The binder covers a mixed surface on its target, a bacterial damage-inducible protein: an exposed strand, and beside it helices that carry aromatic and aliphatic side chains among many lysines.

Target sequence: MLQPVYRKKFTKDYKRMQKRGKNIKKLKTIVSTLVKGKSLDRKFLDHTLKGEYSDCRECHIEPDWLLVYMIKNPHIIFIRTGSHADLFKKI

Starting minibinder, 66 residues: GNNNDNDVISFPDVIRMGDRALYRLGGKRRRRLRSALRKLKAVRHDPKKPEETFELYMEILAIIDQ

The two are predicted to dock like this:
Amino acid sequence: MLQPVYRKKFTKDYKRMQKRGKNIKKLKTIVSTLVKGKSLDRKFLDHTLKGEYSDCRECHIEPDWLLVYMIKNPHIIFIRTGSHADLFKKI
Amino acid sequence: GNNNDNDVISFPDVIRMGDRALYRLGGKRRRRLRSALRKLKAVRHDPKKPEETFELYMEILAIIDQ
């Protein structure tokens, strides 16, 4: 069981996805799985990131809805969520 | 933005921010905030409910954000 913390930018991202009408239940389920220290189902394409996010992992809640997080035991840090454009456009 | 978006918001931070916001909010929003804070404080003793904890964090932060 990990201790969840949330970046301020993650909370802004969350509100944006909620306003877009995304199914927030999908995000809650993935967050719960990760907080429990469990591996995600392979369909969520969970993998490490490179570059400025090299200490982070990313999974796909939907094909164009990403969740970026970092595990630093005993904490899990939720960094960003949103579309590729939201997170990486103009990078 | 100009505030530090990379800051983490921990359980004590959510509680502190919520308690502080009770002073400036009123009416329905204040009542919702107080209820959510009570629920969050109660579930911190049950680490097997991460979905409920997540919901309460996000609800509280949405209320105090405006």
């Amino acid at each position: 069981m990990l201790q969840p913390v949330y970046r301020k930018k993650f909370t802004k991202d969350y509100k944006r996805m909620q306003k877009r009408g995304k199914n927030i239940k999908k995000l809650k389920t993935i967050v719960s799985t990760l907080v429990k220290g469990k591996s995600l189902d392979r369909k969520f394409l969970d993998h490490t990131l490179k570059g400025e996010y090299s200490d982070c992992r990313e999974c796909h809640i939907e094909p164009d809805w990403l969740l970026v997080y970092m595990i630093k035991n005993p904490h899990i840090i939720f960094i960003r969520t949103g579309s590729h454009a939201d997170l990486f456009k103009k990078i | 933005g100009n505030n530090n978006d990379n800051d983490v918001i921990s359980f004590p931070d959510v509680i502190r921010m919520g308690d502080r916001a009770l002073y400036r909010l009123g009416g329905k929003r204040r009542r919702r905030l107080r209820s959510a804070l009570r629920k969050l404080k109660a579930v911190r003793h049950d680490p097997k409910k991460p979905e409920e904890t997540f919901e309460l964090y996000m609800e509280i932060l949405a209320i105090i954000d405006q």

The binder's N-terminal loop runs along target residues V5 to K9, pairing backbone to backbone. Its third helix lies across target Y6 and the helical surface that includes F10, Y14, K28 and V35. All structures and binding effects here are computed with a model, and none is measured. Each trial edits the reference, meaning the best design so far, which at first is the starting sequence.

## Trial 1: Loop and third helix

Gain, loss or no change from D7I+F54P+A62Y?

Prediction: Loss. In the reference, binder F54 nestles among target Y6, F10, Y14, L27, K28 and V31, while D7 bonds to the backbone of target K8 and A62 grazes target K15. The variant cannot be placed reliably. Proline removes an aromatic ring and tends to break helices, a likely cause, although the other edits may contribute.

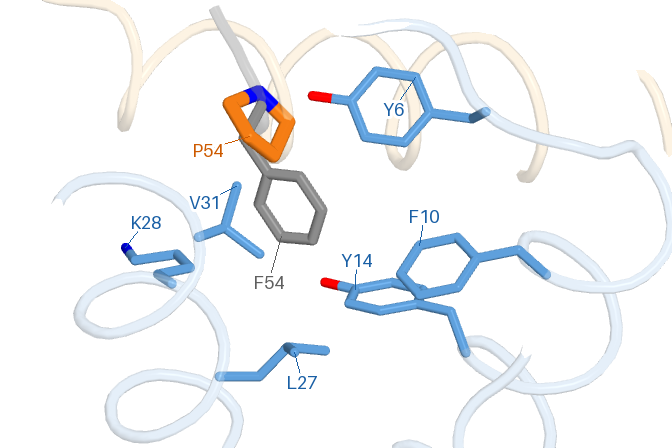
F54P overlaid on the reference pose, with the old side chain gray, the new one orange, and target Y6, F10, Y14, L27, K28 and V31 blue. Here and below, any dashes link polar atoms that lie close in one sampled model; the text follows the consensus of the predictions, so the two can differ.

## Trial 2: Valine, proline and methionine

What does V8E+P47V+M58P do to binding?

Prediction: Decline. Binder M58 normally rests against target Y6, T11 and Y14, with V8 on target V5 and P47 just reaching target M1. No dependable pose emerges for the variant. A proline within the contact helix is again the natural suspect, but this trial cannot judge the edits separately.

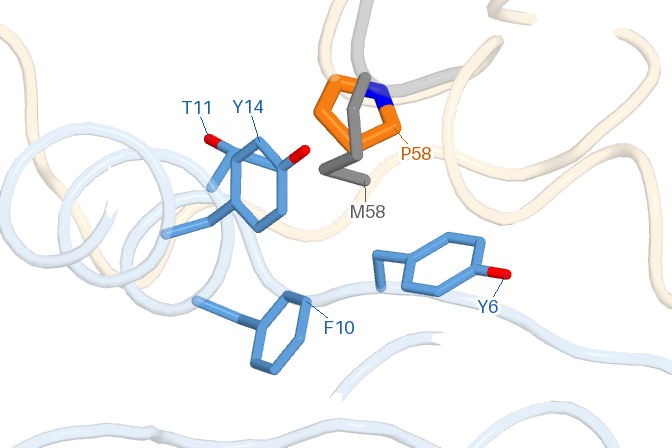
M58P overlaid on the reference pose, with target Y6, F10, T11 and Y14.

## Trial 3: Two longer side chains

A quick check on N3Q+P50M: gain, loss or wash?

Prediction: Loss. Binder N3 leans on target K8, and P50, early in the third helix, meets target S32, V35 and K36. Flexible methionine may suit that patch less well than a compact side chain, but the variant's placement is too uncertain to tell.

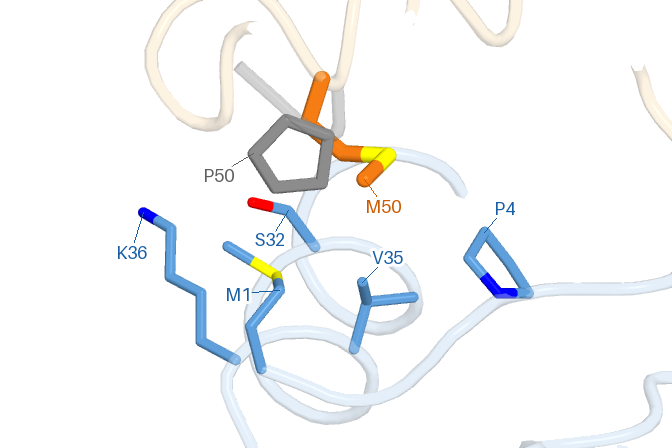
P50M with target M1, P4, S32, V35 and K36.

## Trial 4: Two fewer acids

Does N3T+D7N+D65A bring gain, loss or no change?

Prediction: No change. Binder position 3 lets go of target K8, and position 65 gives up its salt bridge to target K15. Meanwhile N7 keeps the backbone bond to target K8 and adds packing there, and binder V8 picks up target R7. Either the lost contacts matter little or the new ones offset them. The reference stays.

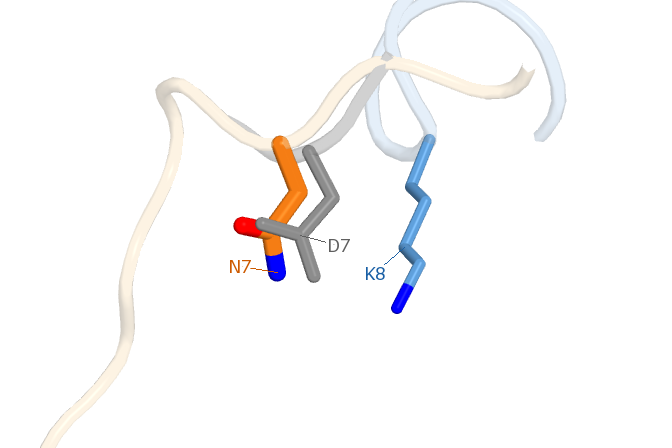
D7N beside target K8.

## Trial 5: Bulk near the N-terminus

Which word describes the binding consequence of G1Q+N6W+V8R?

Prediction: Decline. In the reference, binder G1 has no steady partner, N6 hydrogen-bonds to target R7, and V8 touches target V5. The new contacts are unresolved. Plausibly, tryptophan forfeits the hydrogen bond while arginine brings a like charge close to target R7.

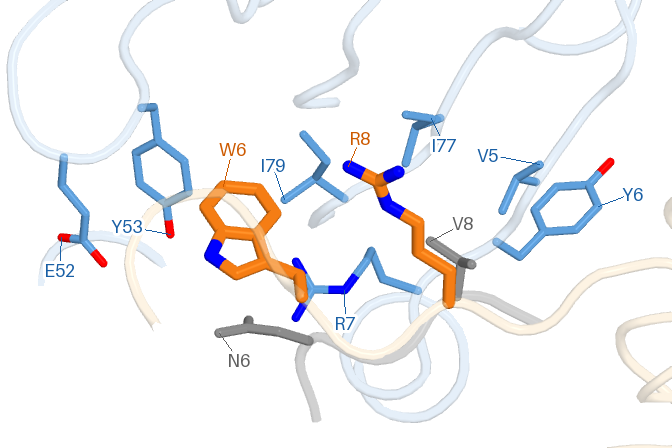
V8R and N6W with target residues including V5, Y6, R7 and I77.

## Trial 6: Three loop positions

How about N3P+D7Q+L25I: gain, loss or wash?

Prediction: Wash. Binder P3 drops the packing against target K8, Q7 preserves the backbone bond to it, and position 25 makes no lasting contact before or after. A bond between backbones needs no particular side chain, which may explain the tolerance at position 7. These edits are set aside.

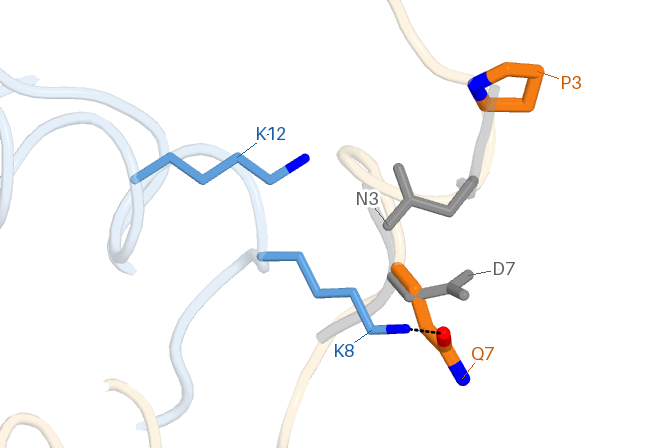
D7Q and N3P with target K8 and K12.

## Trial 7: Neighbours in the helix

Gain, loss or no change from Y57D+M58W?

Prediction: Loss. Binder Y57 and M58 both press on target Y6, and M58 also reaches target T11 and Y14. The model finds no trustworthy arrangement for the variant. Aspartate puts a charge where a ring made contact, and tryptophan may be too broad for methionine's space, so either could be responsible.

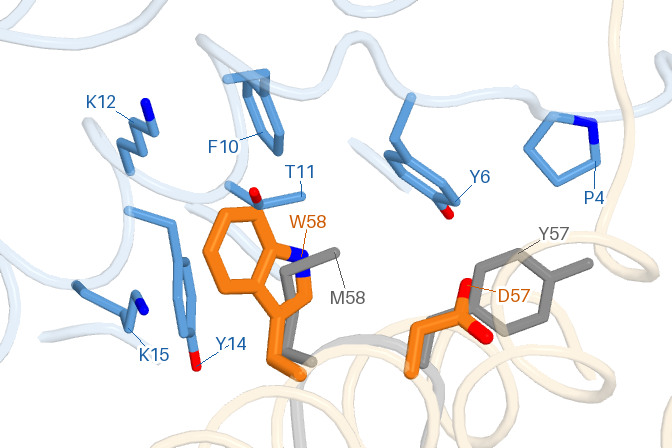
M58W and Y57D overlaid on the reference pose, with target residues including Y6, F10, T11 and Y14.

## Trial 8: A hydroxyl and a methylene

How does binding respond to F54Y+D65E?

Prediction: Decline. Both edits look conservative, yet the complex is no longer well defined. Glutamate retains the charge that binder D65 offers target K15, and trial 4 tolerates losing that bridge altogether. Suspicion therefore falls on the tyrosine hydroxyl, which may be costly to bury near target F10, L27 and V31.

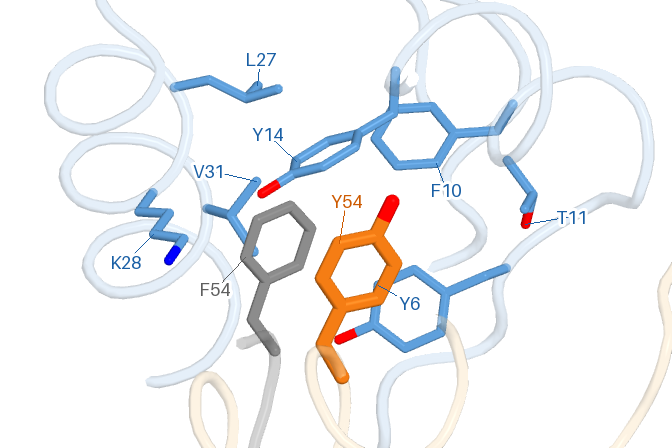
F54Y among target residues including Y6, F10, Y14, L27 and V31.

## Trial 9: Side-chain reach

Is I9M+E51D+M58A a gain, a loss or a wash?

Prediction: Loss. Binder I9 pairs with the backbone of target Y6 and touches target K8, while E51 lies against target K28 and S32. Alanine cannot span the surface that binder M58 covers around target Y6 and Y14. Lost packing is a reasonable guess, though there is no reliable pose to confirm it.

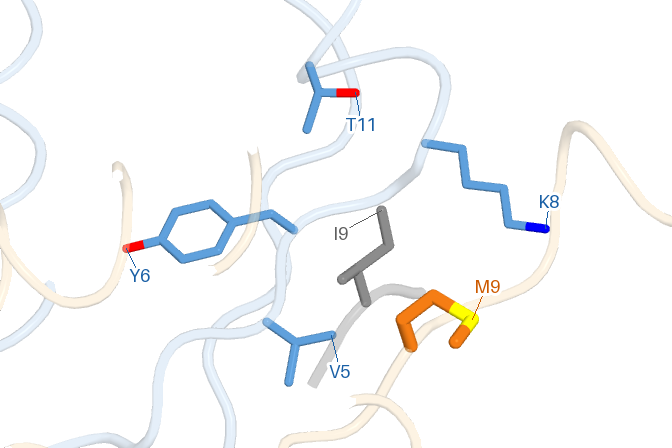
I9M with target V5, Y6, K8 and T11.

## Trial 10: Tryptophans and an arginine

What verdict sums up binding after G1W+N6W+Y57R?

Prediction: Decline. The edits replace the uncommitted binder G1, the N6 that bonds to target R7, and the Y57 ring that meets target Y6. Where the new side chains settle is unclear. N6W appears in a second losing variant, but with companions each time, so its own cost is unknown.

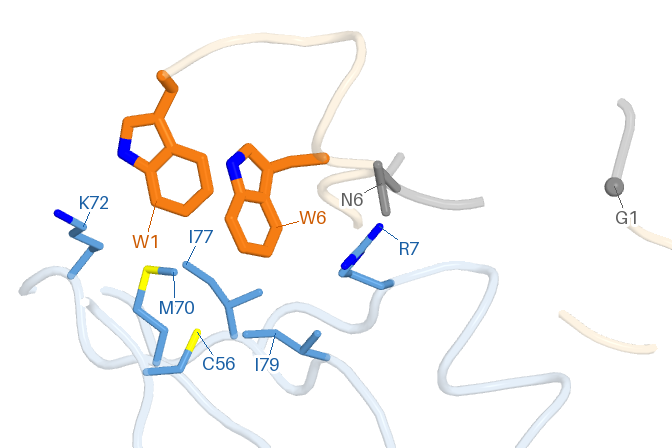
N6W and G1W with target residues including R7, I77 and I79.

## Trial 11: Aromatics for aspartates

Gain, loss or no change from D5W+D7Y?

Prediction: Loss. Binder D5 forms salt bridges with target K9 and K12, and both aspartates make backbone bonds to target K8. The variant has no convincing docked position. Two large rings may make it harder for the loop to lie along the target's backbone.

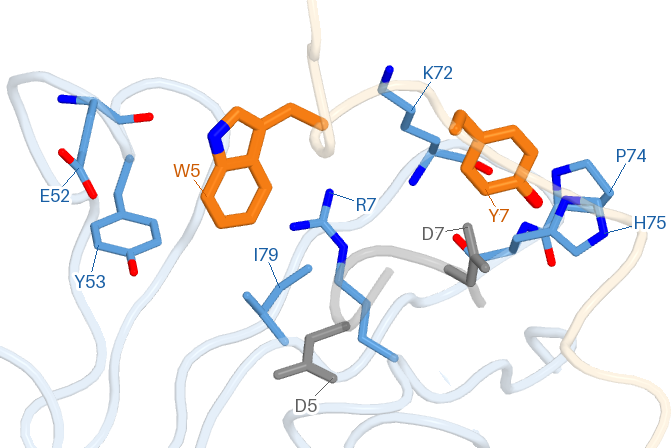
D5W and D7Y overlaid on the reference pose, with target residues including R7, Y53 and H75.

## Trial 12: Spread along the chain

Can you give the binding consequence of D7E+G27A+V43N?

Prediction: None. Binder E7 holds the same backbone bond to target K8. Position 27, in a loop, and position 43, in the second helix, have no steady target contact in either design, which fits the unchanged result. The starting sequence remains the reference.

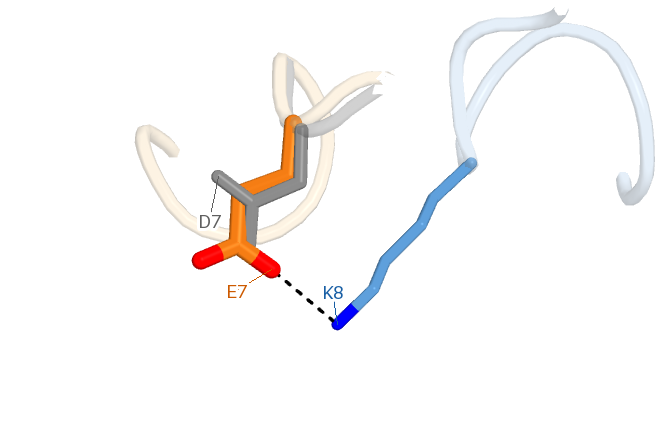
D7E beside target K8.

## Trial 13: A charge reversal and a larger ring

A quick check on S10N+E51R+F54W: gain, loss or wash?

Prediction: Loss. Binder S10 only brushes target V5, whereas E51 and F54 both lie against target K28. With the variant's pose uncertain, we can only infer that arginine is repelled by that lysine, or that tryptophan overfills the site beside target F10 and Y14.

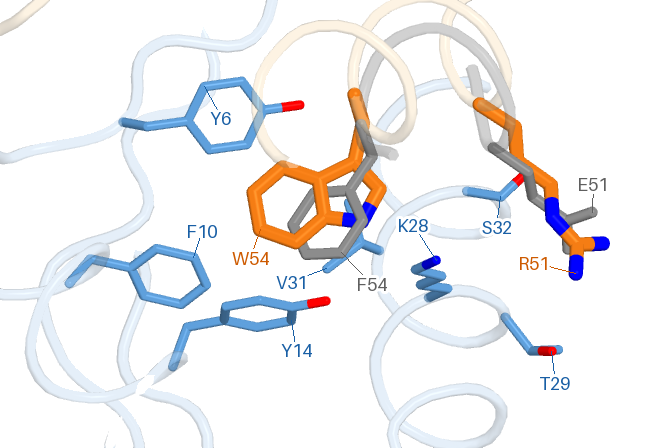
F54W and E51R with target residues including F10, Y14, K28 and S32.

## Trial 14: Resizing loop residues

Does D5E+V8A+K48H give gain, loss or no change?

Prediction: No change. Binder position 5 surrenders its backbone bonds and its salt bridges to target K9 and K12, and now merely skims target R7. Binder A8 trades packing on target V5 for light contact along the strand, and H48 newly grazes target M1. The contacts do not explain why so much can go at no apparent cost. The reference stays.

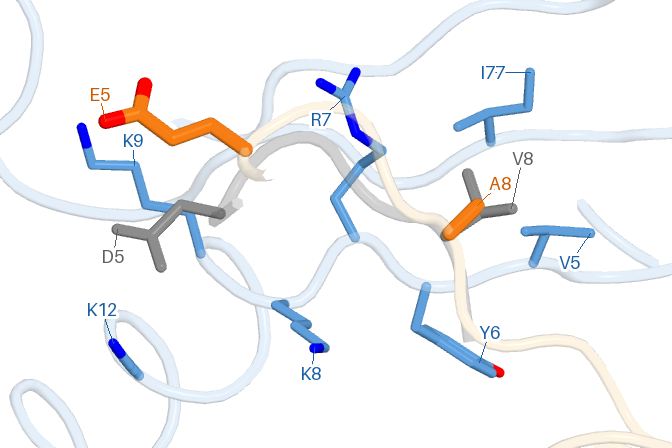
D5E and V8A with target residues including V5, R7, K9 and K12.

## Trial 15: An acid and two isoleucines

What does V8E+F11I+P50I do to binding?

Prediction: Improvement, and a large one. Binder E8 keeps the contact with target V5, reaches target I77 and forms a salt bridge with target R7. Binder I11, in the first helix, settles on target P4, where F11 had no steady contact. Binder I50 retains target S32, V35 and K36 and adds target M1. Elsewhere, binder E51 leaves target S32, and F54 leaves target L27 and V31.

Charge pairing and wider nonpolar packing probably outweigh those losses, though no single edit can take the credit. Recall that V8E is also part of the losing trial 2: a group's result is no verdict on each member. This variant becomes the reference.

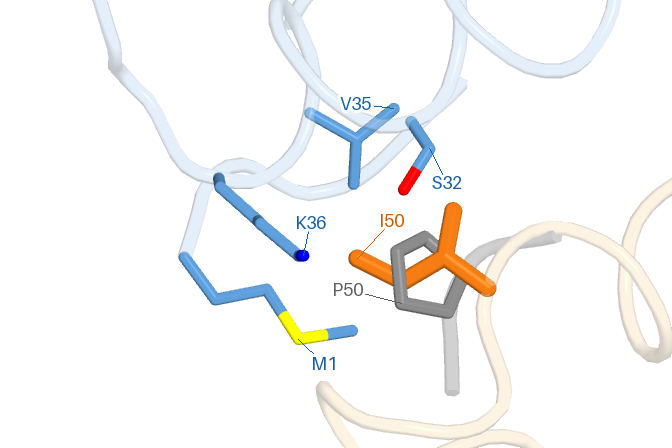
P50I with target M1, S32, V35 and K36.

## Trial 16: Three polar side chains

Is D7T+E51Q+F54H a gain, a loss or a wash?

Prediction: Loss, by a wide margin. In the new reference, binder D7 bonds to and rests on target K8, E51 meets target K28, and F54 sits against target Y6, F10, Y14 and K28. The variant's contacts cannot be assigned. Histidine may be too polar for that aromatic cluster, and the other edits remove negative charge facing a lysine-rich surface.

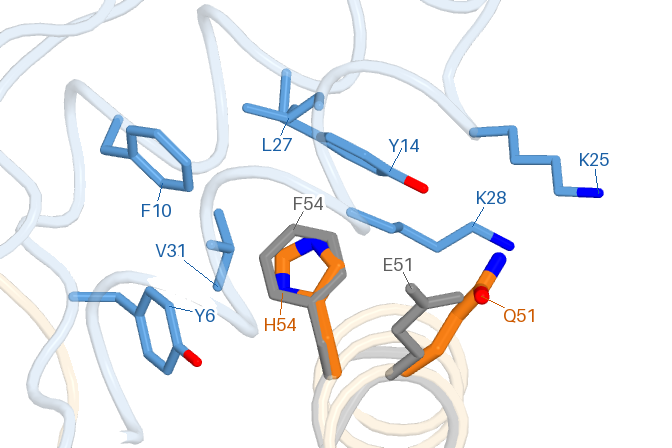
F54H and E51Q overlaid on the reference pose, with target residues including Y6, F10, Y14 and K28.

## Trial 17: An amide and a phenyl ring

Gain, loss or no change from D7Q+Y57F?

Prediction: Gain. Binder Q7 keeps the backbone bond to target K8, though it and binder I9 no longer pack against that lysine. Binder F57 meets target Y6 as tyrosine did, so the contacts offer no clear reason. D7Q is part of a neutral variant in trial 6, hinting that shedding the hydroxyl helps, but neither edit is tested alone. Both are carried forward.

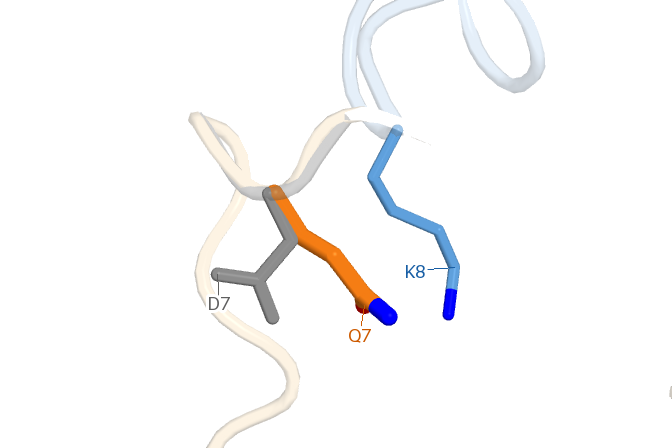
D7Q beside target K8.

## The resulting design

The best design overall is the start plus D7Q+V8E+F11I+P50I+Y57F. It is predicted to bind far better than the start, and its interface is modelled with confidence.

Final sequence: GNNNDNQEISIPDVIRMGDRALYRLGGKRRRRLRSALRKLKAVRHDPKKIEETFELFMEILAIIDQ

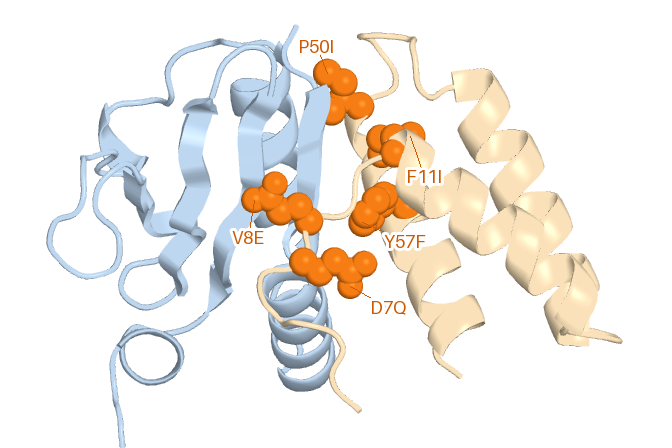
The whole final complex, with the target pale blue, the binder pale orange and the side chains that differ from the start as orange spheres.

## What does this target want?

The predictions favor a nonpolar face on the binder's third helix. F54 and M58 cover target Y6, F10 and Y14, F57 joins them on target Y6, L61 meets target T11, and branched I50 lies by target M1 and V35. From the first helix, binder I11 extends this packing to target P4.

Along the strand, they favor a loop that pairs backbones through binder positions 7 and 9, with glutamate at 8 facing target R7. Position 7 accepts several polar side chains. Binder acids line the rim, with D5 at target K9 and K12, E51 at target K25, E55 at target K28 and D65 at target K15, although the bridges from positions 5 and 65 appear dispensable.

The predictions disfavor proline in the middle of the contact helix, charged residues at binder position 57, large aromatics in the N-terminal loop, and arginines facing the target's positive charges. Every variant that replaces binder F54 or M58 is predicted to bind worse. Those edits always come with others, but keeping both residues is the choice the predictions best support.